The target is a uracil-DNA glycosylase-like domain-containing protein from Dyadobacter, possibly a single domain of a longer chain.

Target sequence: MLAISEIYRPNQVKILFVAEAPGGGEKHFYHGNTNLYRTIRGAFEIVYGNFNSPEDFIKFFKSIGCFLDHLSQAPLDKTNRQARLEGRKSAVASLSSRINEMNPEIVVVLMREITPFVESALGQSNIRSVQSLLVVPYPAGSHANKQNCISEITQILKQYGPESDFA

The binding site takes in helical residues (Lys89, Val92 and much of Thr115 to Gln124), the loop that follows, and a strand around Leu133. The binder is a nanobody, numbered sequentially along its chain rather than by an antibody scheme.

Starting nanobody: QVQLVESGGGLVQPGGSLRLSCVASGFTFGGYTSNWFRQAPGKEREFVAGVSPGGLLTYYADSVKGRFTVSRDDAKNTVYLQMNSLKPEDTGVYYCKRFSSRRVLILWGQGTQVTVSS

Structure prediction before any mutation:
Amino acid sequence: MLAISEIYRPNQVKILFVAEAPGGGEKHFYHGNTNLYRTIRGAFEIVYGNFNSPEDFIKFFKSIGCFLDHLSQAPLDKTNRQARLEGRKSAVASLSSRINEMNPEIVVVLMREITPFVESALGQSNIRSVQSLLVVPYPAGSHANKQNCISEITQILKQYGPESDFA
Amino acid sequence: QVQLVESGGGLVQPGGSLRLSCVASGFTFGGYTSNWFRQAPGKEREFVAGVSPGGLLTYYADSVKGRFTVSRDDAKNTVYLQMNSLKPEDTGVYYCKRFSSRRVLILWGQGTQVTVSS
Repeated sequence: MLAISEIYRPNQVKILFVAEAPGGGEKHFYHGNTNLYRTIRGAFEIVYGNFNSPEDFIKFFKSIGCFLDHLSQAPLDKTNRQARLEGRKSAVASLSSRINEMNPEIVVVLMREITPFVESALGQSNIRSVQSLLVVPYPAGSHANKQNCISEITQILKQYGPESDFA
Repeated sequence: QVQLVESGGGLVQPGGSLRLSCVASGFTFGGYTSNWFRQAPGKEREFVAGVSPGGLLTYYADSVKGRFTVSRDDAKNTVYLQMNSLKPEDTGVYYCKRFSSRRVLILWGQGTQVTVSS
């Protein structure tokens, strides 16, 4: 079901975050129930101050031109390395088409291992607006990985996001 | 200065073959993806085939799979498109494009005409 994220897409995507694939079942960034969601919200709260609810954060995220999408729009089999790699490759054409539609200025890759596939999608697109492709570590496996992801997203927001009023 | 120059286009009968080349001259930085696009008169430029740095990953539009092969020769700074079993709908100007994410550099060639006509 791909409709959930559509209502959260801003009219103009400034910063496109790209994860590998959605979780299974009810797990989704836009449901506010994933580790990725909590990590990204945490980085935003460092820069912009605390949000009162998931809805307030998601509305703010959209309002400043942020959107989160996935390389693959369907879950990938994480237990089979070959199938996972083939799934990533086969998803490039779809991501390229979605990049053409969104025309983002900044692309933030949320997992180092998918970087070649996101680069291929950009190369295959007709995009003219991209200013940066940035890669941040995925926030799993250790507390250090989560803190590194938060720190790097915080820096991206300070450089490319709106100024913070919470000085 | 960096320039991309396509060559190898021409007039060919349906079922024929052509090999396009894209040579980069001047100075380049880092790894890059290389992609072929084509544009028929009055239509939008469309993706045809692409290859990743080092040649490990190749991609083809559905309309050309099994007929076209993309390859690269990094020693000659050249990317090739071998086009077999050509059809009239393959007619258009073929462009090569290079993209480097490290500097966000997008380079296009000037194009080479391919005409497939009986």

All structures and binding changes here come from prediction, not from laboratory measurement. Each variant is made from the parent, the best design up to that point, and compared with it.

## Variant 1

Thr33→His + Tyr59→Thr is disfavored by the calculation. In CDR1, His33 adds a hydrogen bond to the target's Glu119. In CDR2, Tyr59 lies against the target's Lys89, Val92, Ser120 and Gln124, whereas threonine only hydrogen-bonds to Gln124. The binder also loses Thr58's backbone bond to Lys89 and Val104's contact with Val130. Lost packing may outweigh the new bonds, though neither swap is isolated.

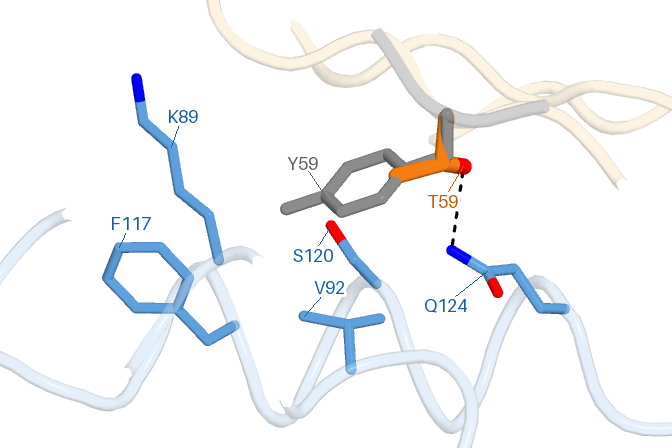
Tyr59→Thr, old side chain in gray and new in orange, with target residues Lys89, Val92, Ser120 and Gln124 in blue. Only one of the repeated predictions is pictured each time, with dashes for its possible hydrogen bonds; only those that persist from model to model count as bonds in the text.

## Variant 2

Tyr59→Phe + Ser101→His has a strongly negative predicted effect. Phenylalanine, lacking the hydroxyl, keeps Lys89, Val92 and Ser120 but loses Gln124. In CDR3, Ser101 hydrogen-bonds to and nestles against the target's Glu119; His101 bonds to it through the backbone instead, still touching Leu133. Binder Leu57 gains Pro116, but Arg45 and Lys97 lose their bonds to Asn126 and Leu122, suggesting a wider disturbance.

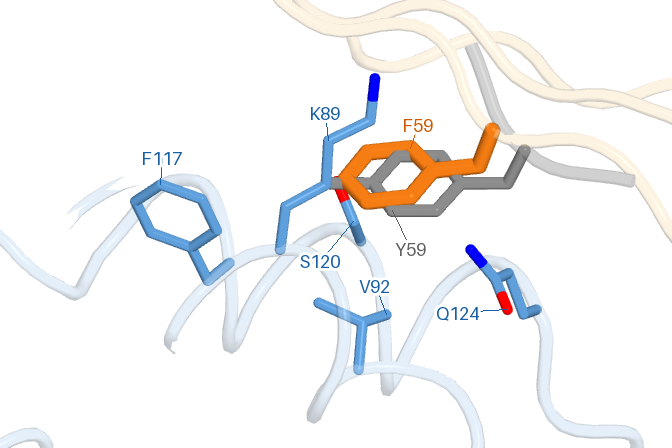
Tyr59→Phe beside target Lys89, Val92, Ser120 and Gln124.

## Variant 3

Tyr59→Leu + Val104→Leu is predicted to be very harmful. The nanobody can no longer be placed reliably, so there are no new contacts to read. Leucine lacks Tyr59's flat ring, and at CDR3 position 104 it reshapes a side chain that rests on the target's Val130, Gln131 and Ser132. Either could spoil the fit.

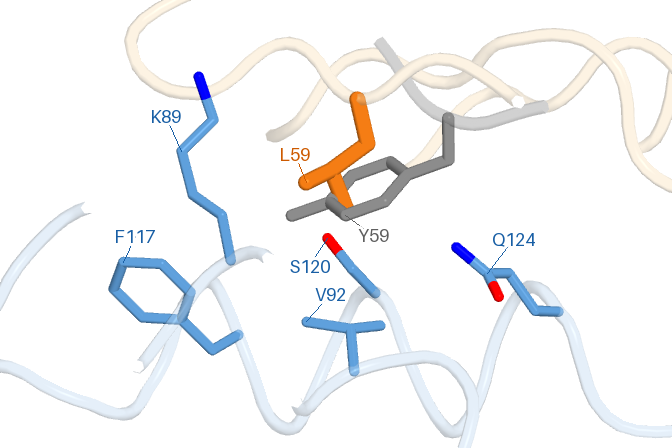
Tyr59→Leu near target Lys89, Val92, Ser120 and Gln124.

## Variant 4

The calculation disfavors Leu56→Asp. This CDR2 position makes no consistent contact with the target as either a hydrophobic or an acidic residue, so the contacts do not explain the result.

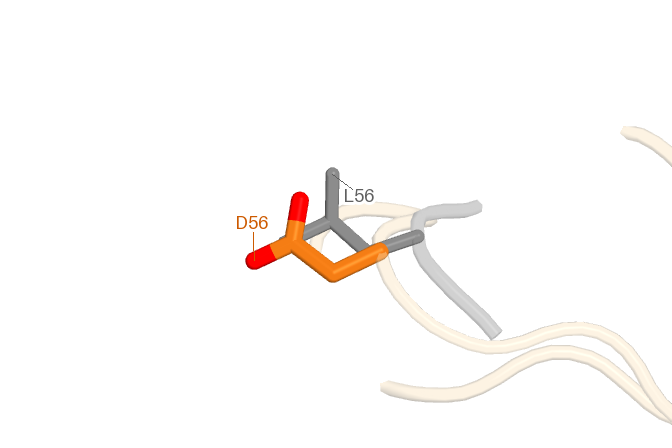
Leu56→Asp, with no target residue near enough to show.

## Variant 5

Asn35→Gly is strongly disfavored, and the modelled binding mode becomes uncertain. Asn35, in CDR1, sits against the target's Gly123 and hydrogen-bonds to its backbone. A target glycine leaves the main chain accessible to a short amide like this, and removing the binder's side chain probably removes an anchor.

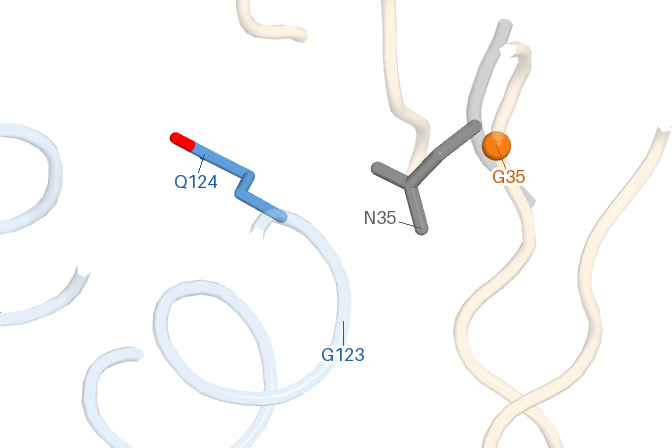
Asn35→Gly next to target Gly123 and Gln124.

## Variant 6

For Thr58→Asn + Phe99→Tyr, the predicted effect is strongly negative, with no dependable pose. In the parent, Thr58 in CDR2 bonds to the target's Lys89 through its backbone, and Phe99 in CDR3 covers Leu122 and Gly123. Asparagine might alter the local backbone, or the added hydroxyl might crowd the interface; the pair cannot distinguish these.

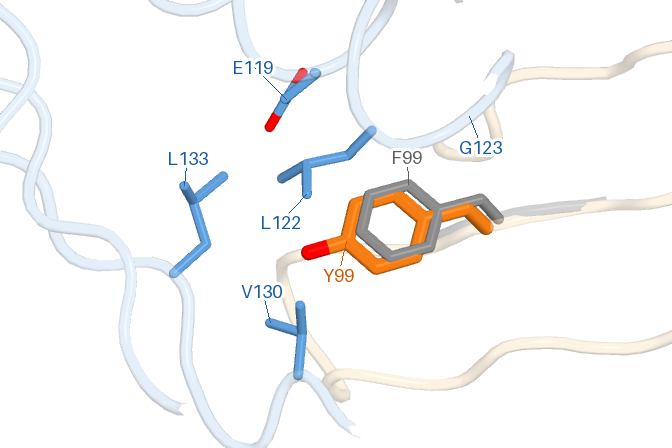
Phe99→Tyr among target Glu119, Leu122, Gly123, Val130 and Leu133.

## Variant 7

Phe29→Ser is favored by the calculation and becomes the parent. Neither residue at this CDR1 position touches the target consistently. An indirect effect on loop shape is possible, but the contacts offer no explanation.

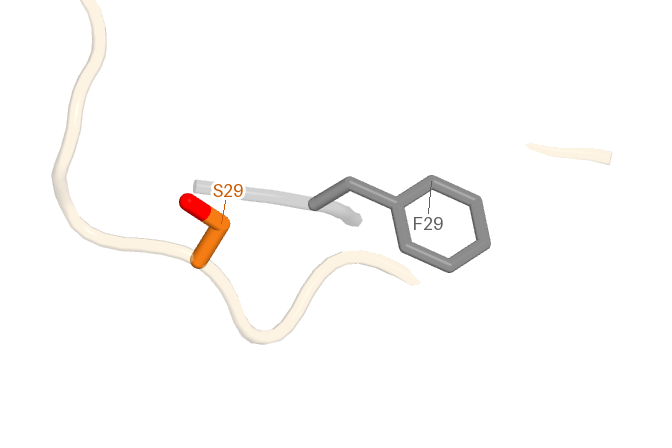
Phe29→Ser, with the old binder laid onto the new pose and no target residue close enough to draw.

## Variant 8

Tyr59→Met + Phe99→His is predicted to be very harmful, leaving the complex poorly defined. Flexible methionine replaces the ring spanning the target's Lys89, Val92, Ser120 and Gln124. A smaller, more polar ring replaces Phe99, which in this parent contacts Glu119 and Leu122. Both packing surfaces may suffer.

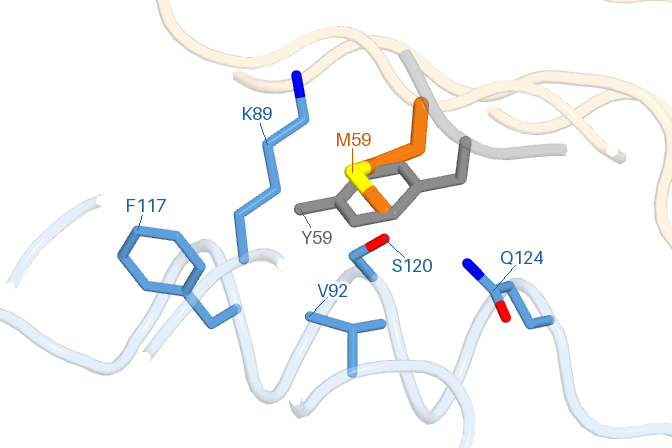
Tyr59→Met beside target Lys89, Val92, Ser120 and Gln124.

## Variant 9

Phe99→Val + Ser101→Gly has a negative predicted effect. Where Phe99 presses against the target's Glu119 and Leu122, valine merely grazes Leu122 and Gly123. Gly101 gives up serine's hydrogen bond to Glu119 and its contact with Leu133. Together, the smaller residues appear to loosen CDR3's hold.

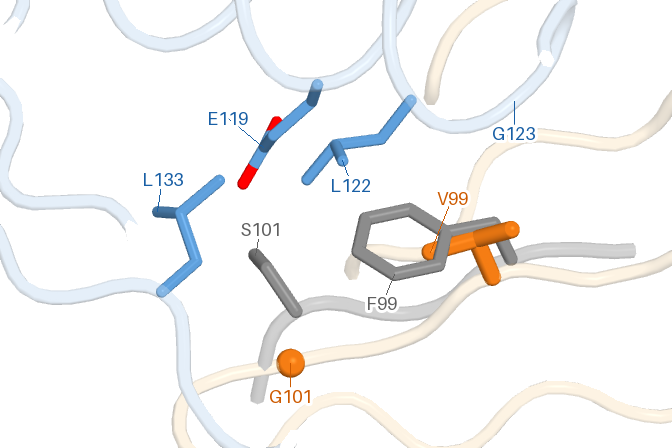
Phe99→Val + Ser101→Gly facing target Glu119, Leu122, Gly123 and Leu133.

## Variant 10

The calculation strongly disfavors Tyr59→Arg and finds no convincing placement for it. This lone swap shows that position 59 matters in its own right. Arginine probably cannot reproduce the ring's fit against the target's Val92 and its neighbors, and it may also be repelled by Lys89.

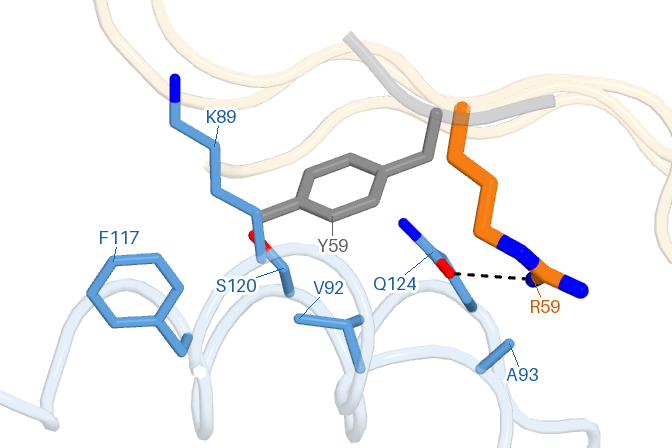
Tyr59→Arg near target Lys89, Val92, Ala93, Ser120 and Gln124.

## Variant 11

Asn35→Asp has a strongly negative predicted effect, again without a reliable pose. Aspartate matches asparagine in size but is charged and cannot donate a side-chain hydrogen bond. Taken with the glycine variant, this suggests that the backbone of the target's Gly123 needs the amide as a donor.

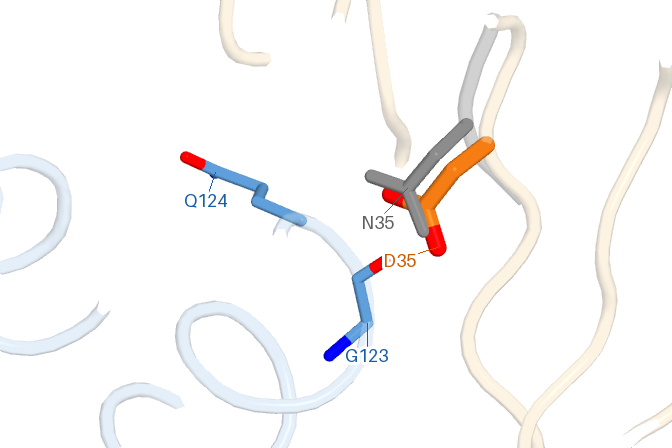
Asn35→Asp beside target Gly123 and Gln124.

## Variant 12

Ser52→Gly is predicted to be helpful and joins Ser29 in the parent. Both residues only brush the target's Ser120, but the rest of CDR2 gains: Pro53 now meets Pro116 and Glu119, and Leu57 regains its starting contact with Lys89. Glycine's small size or backbone freedom may let the loop settle closer to the helix.

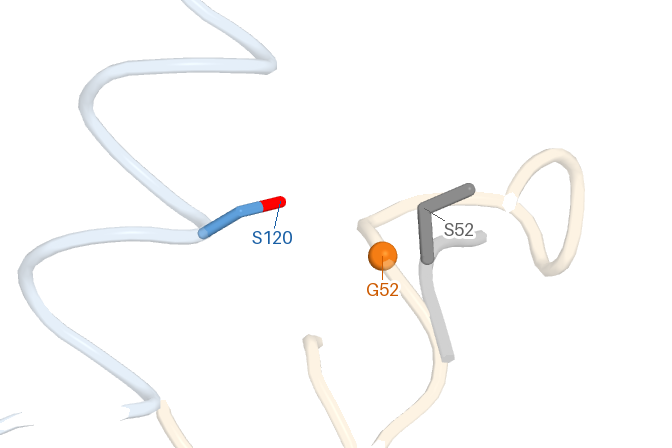
Ser52→Gly next to target Ser120.

## Variant 13

Lys97→Tyr is strongly disfavored, and no trustworthy pose emerges. Lys97, at the base of CDR3, touches the target's Gly123 and hydrogen-bonds to the backbone of Leu122, Gly123 and Ser125. Carbonyls exposed at the end of a helix suit a positively charged amine, a role tyrosine is unlikely to fill.

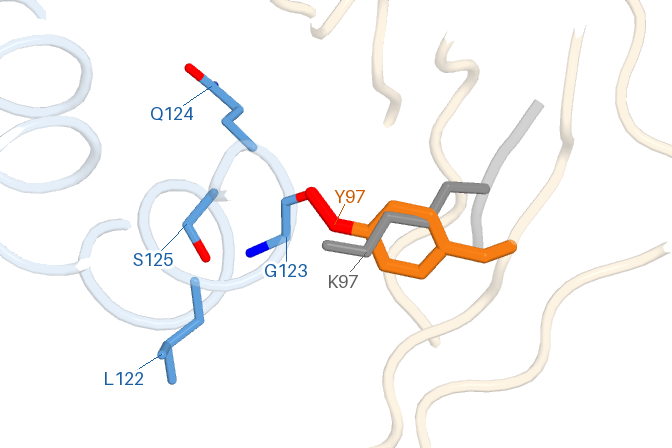
Lys97→Tyr facing target Leu122, Gly123, Gln124 and Ser125.

## Variant 14

Asn35→Tyr + Phe99→Ile is predicted to be very harmful, with the binder's position left unresolved. A bulky ring displaces the amide fitted against the target's Gly123 and Gln124, while a branched side chain replaces the ring over Leu122 and Gly123. Losing the amide fits the other results at 35, but isoleucine may contribute too.

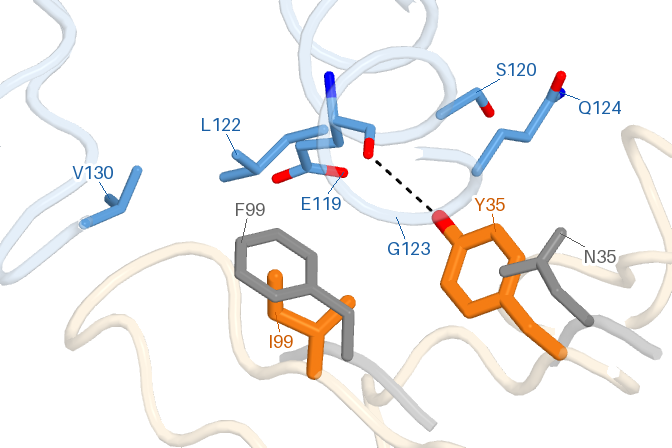
Asn35→Tyr + Phe99→Ile around target Glu119, Leu122, Gly123 and Gln124.

## Variant 15

The predicted effect of Tyr59→Ser + Val104→Phe is negative. Like threonine earlier, Ser59 hydrogen-bonds to the target's Gln124 but gives up the ring's packing. Phe104 keeps Val130 and Gln131 and loses Ser132. Binder Leu57 gains Pro116, while Pro53 loses Pro116 and Glu119, and Asn35 loses its contact with Gln124. The fit seems looser overall, though the swaps cannot be separated.

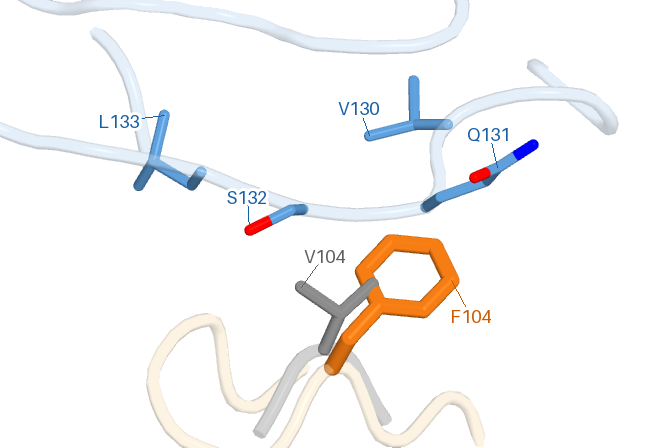
Val104→Phe against target Val130, Gln131, Ser132 and Leu133.

## Variant 16

Leu56→Asp + Arg103→Pro is favored by the calculation, and both swaps pass into the parent. Neither position has a lasting target contact before or after, so the cause is unclear. Proline might stiffen CDR3, and both swaps lower the net charge. Asp56 alone was disfavored, but on an earlier parent, so the credit cannot be given to Pro103.

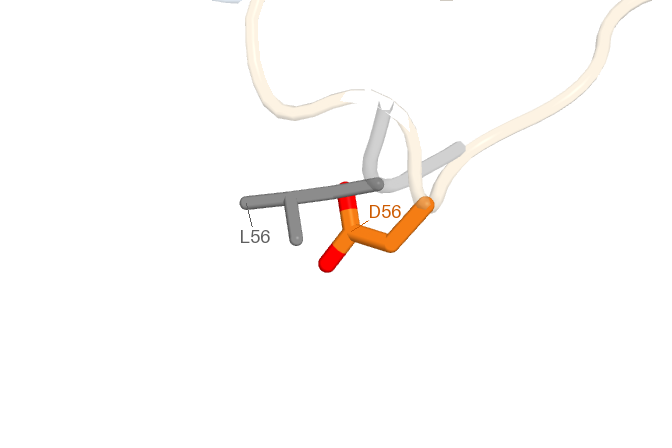
Leu56→Asp, with no target residue within drawing range.

## Variant 17

Lys97→Tyr, repeated on this parent, is predicted to be harmful. This time a pose is available: tyrosine still touches the target's Gly123, but the backbone bonds to Leu122, Gly123 and Ser125 are gone. Binder Arg45 also loses its bond to Asn126, and Val104 loses Val130. This supports the inference that lysine's value lies in hydrogen bonding.

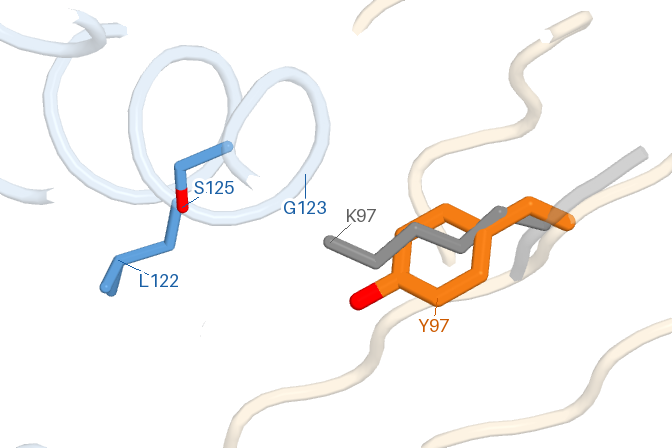
Lys97→Tyr beside target Leu122, Gly123 and Ser125.

## The resulting design

The best design overall is variant 16, carrying Phe29→Ser + Ser52→Gly + Leu56→Asp + Arg103→Pro. The calculation strongly favors it over the start and models its interface with confidence.

Final nanobody: QVQLVESGGGLVQPGGSLRLSCVASGFTSGGYTSNWFRQAPGKEREFVAGVGPGGDLTYYADSVKGRFTVSRDDAKNTVYLQMNSLKPEDTGVYYCKRFSSRPVLILWGQGTQVTVSS

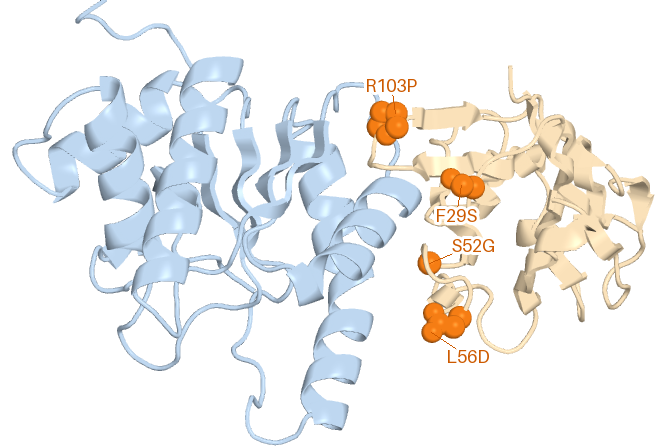
The final complex, with the target in pale blue, the binder in pale orange and side chains that differ from the start as orange spheres.

## What the target wants

The predictions favor hydrogen-bond donors aimed at the target's backbone around Gly123: a short, neutral amide at binder position 35 and a lysine at 97. They also favor tyrosine at 59, spanning the target's Lys89, Val92, Ser120 and Gln124.

Phe99 over Leu122, Ser101 bonded to Glu119 and a compact Val104 along the strand look worth keeping, although each was changed only in pairs. Framework residues Phe37, Phe47 and Arg45 meet the target from Gln124 to Asn126, and Leu57 meets Lys89 and Phe117, but none was varied.

Avoid removing or charging the amide at 35, putting tyrosine at 97, or trading the ring at 59 for arginine or, probably, a small polar residue. Every variant that replaced a firm contact residue was disfavored. The predicted gains come from the margins, with glycine at 52 accompanying closer CDR2 packing and the other retained swaps making no steady contact.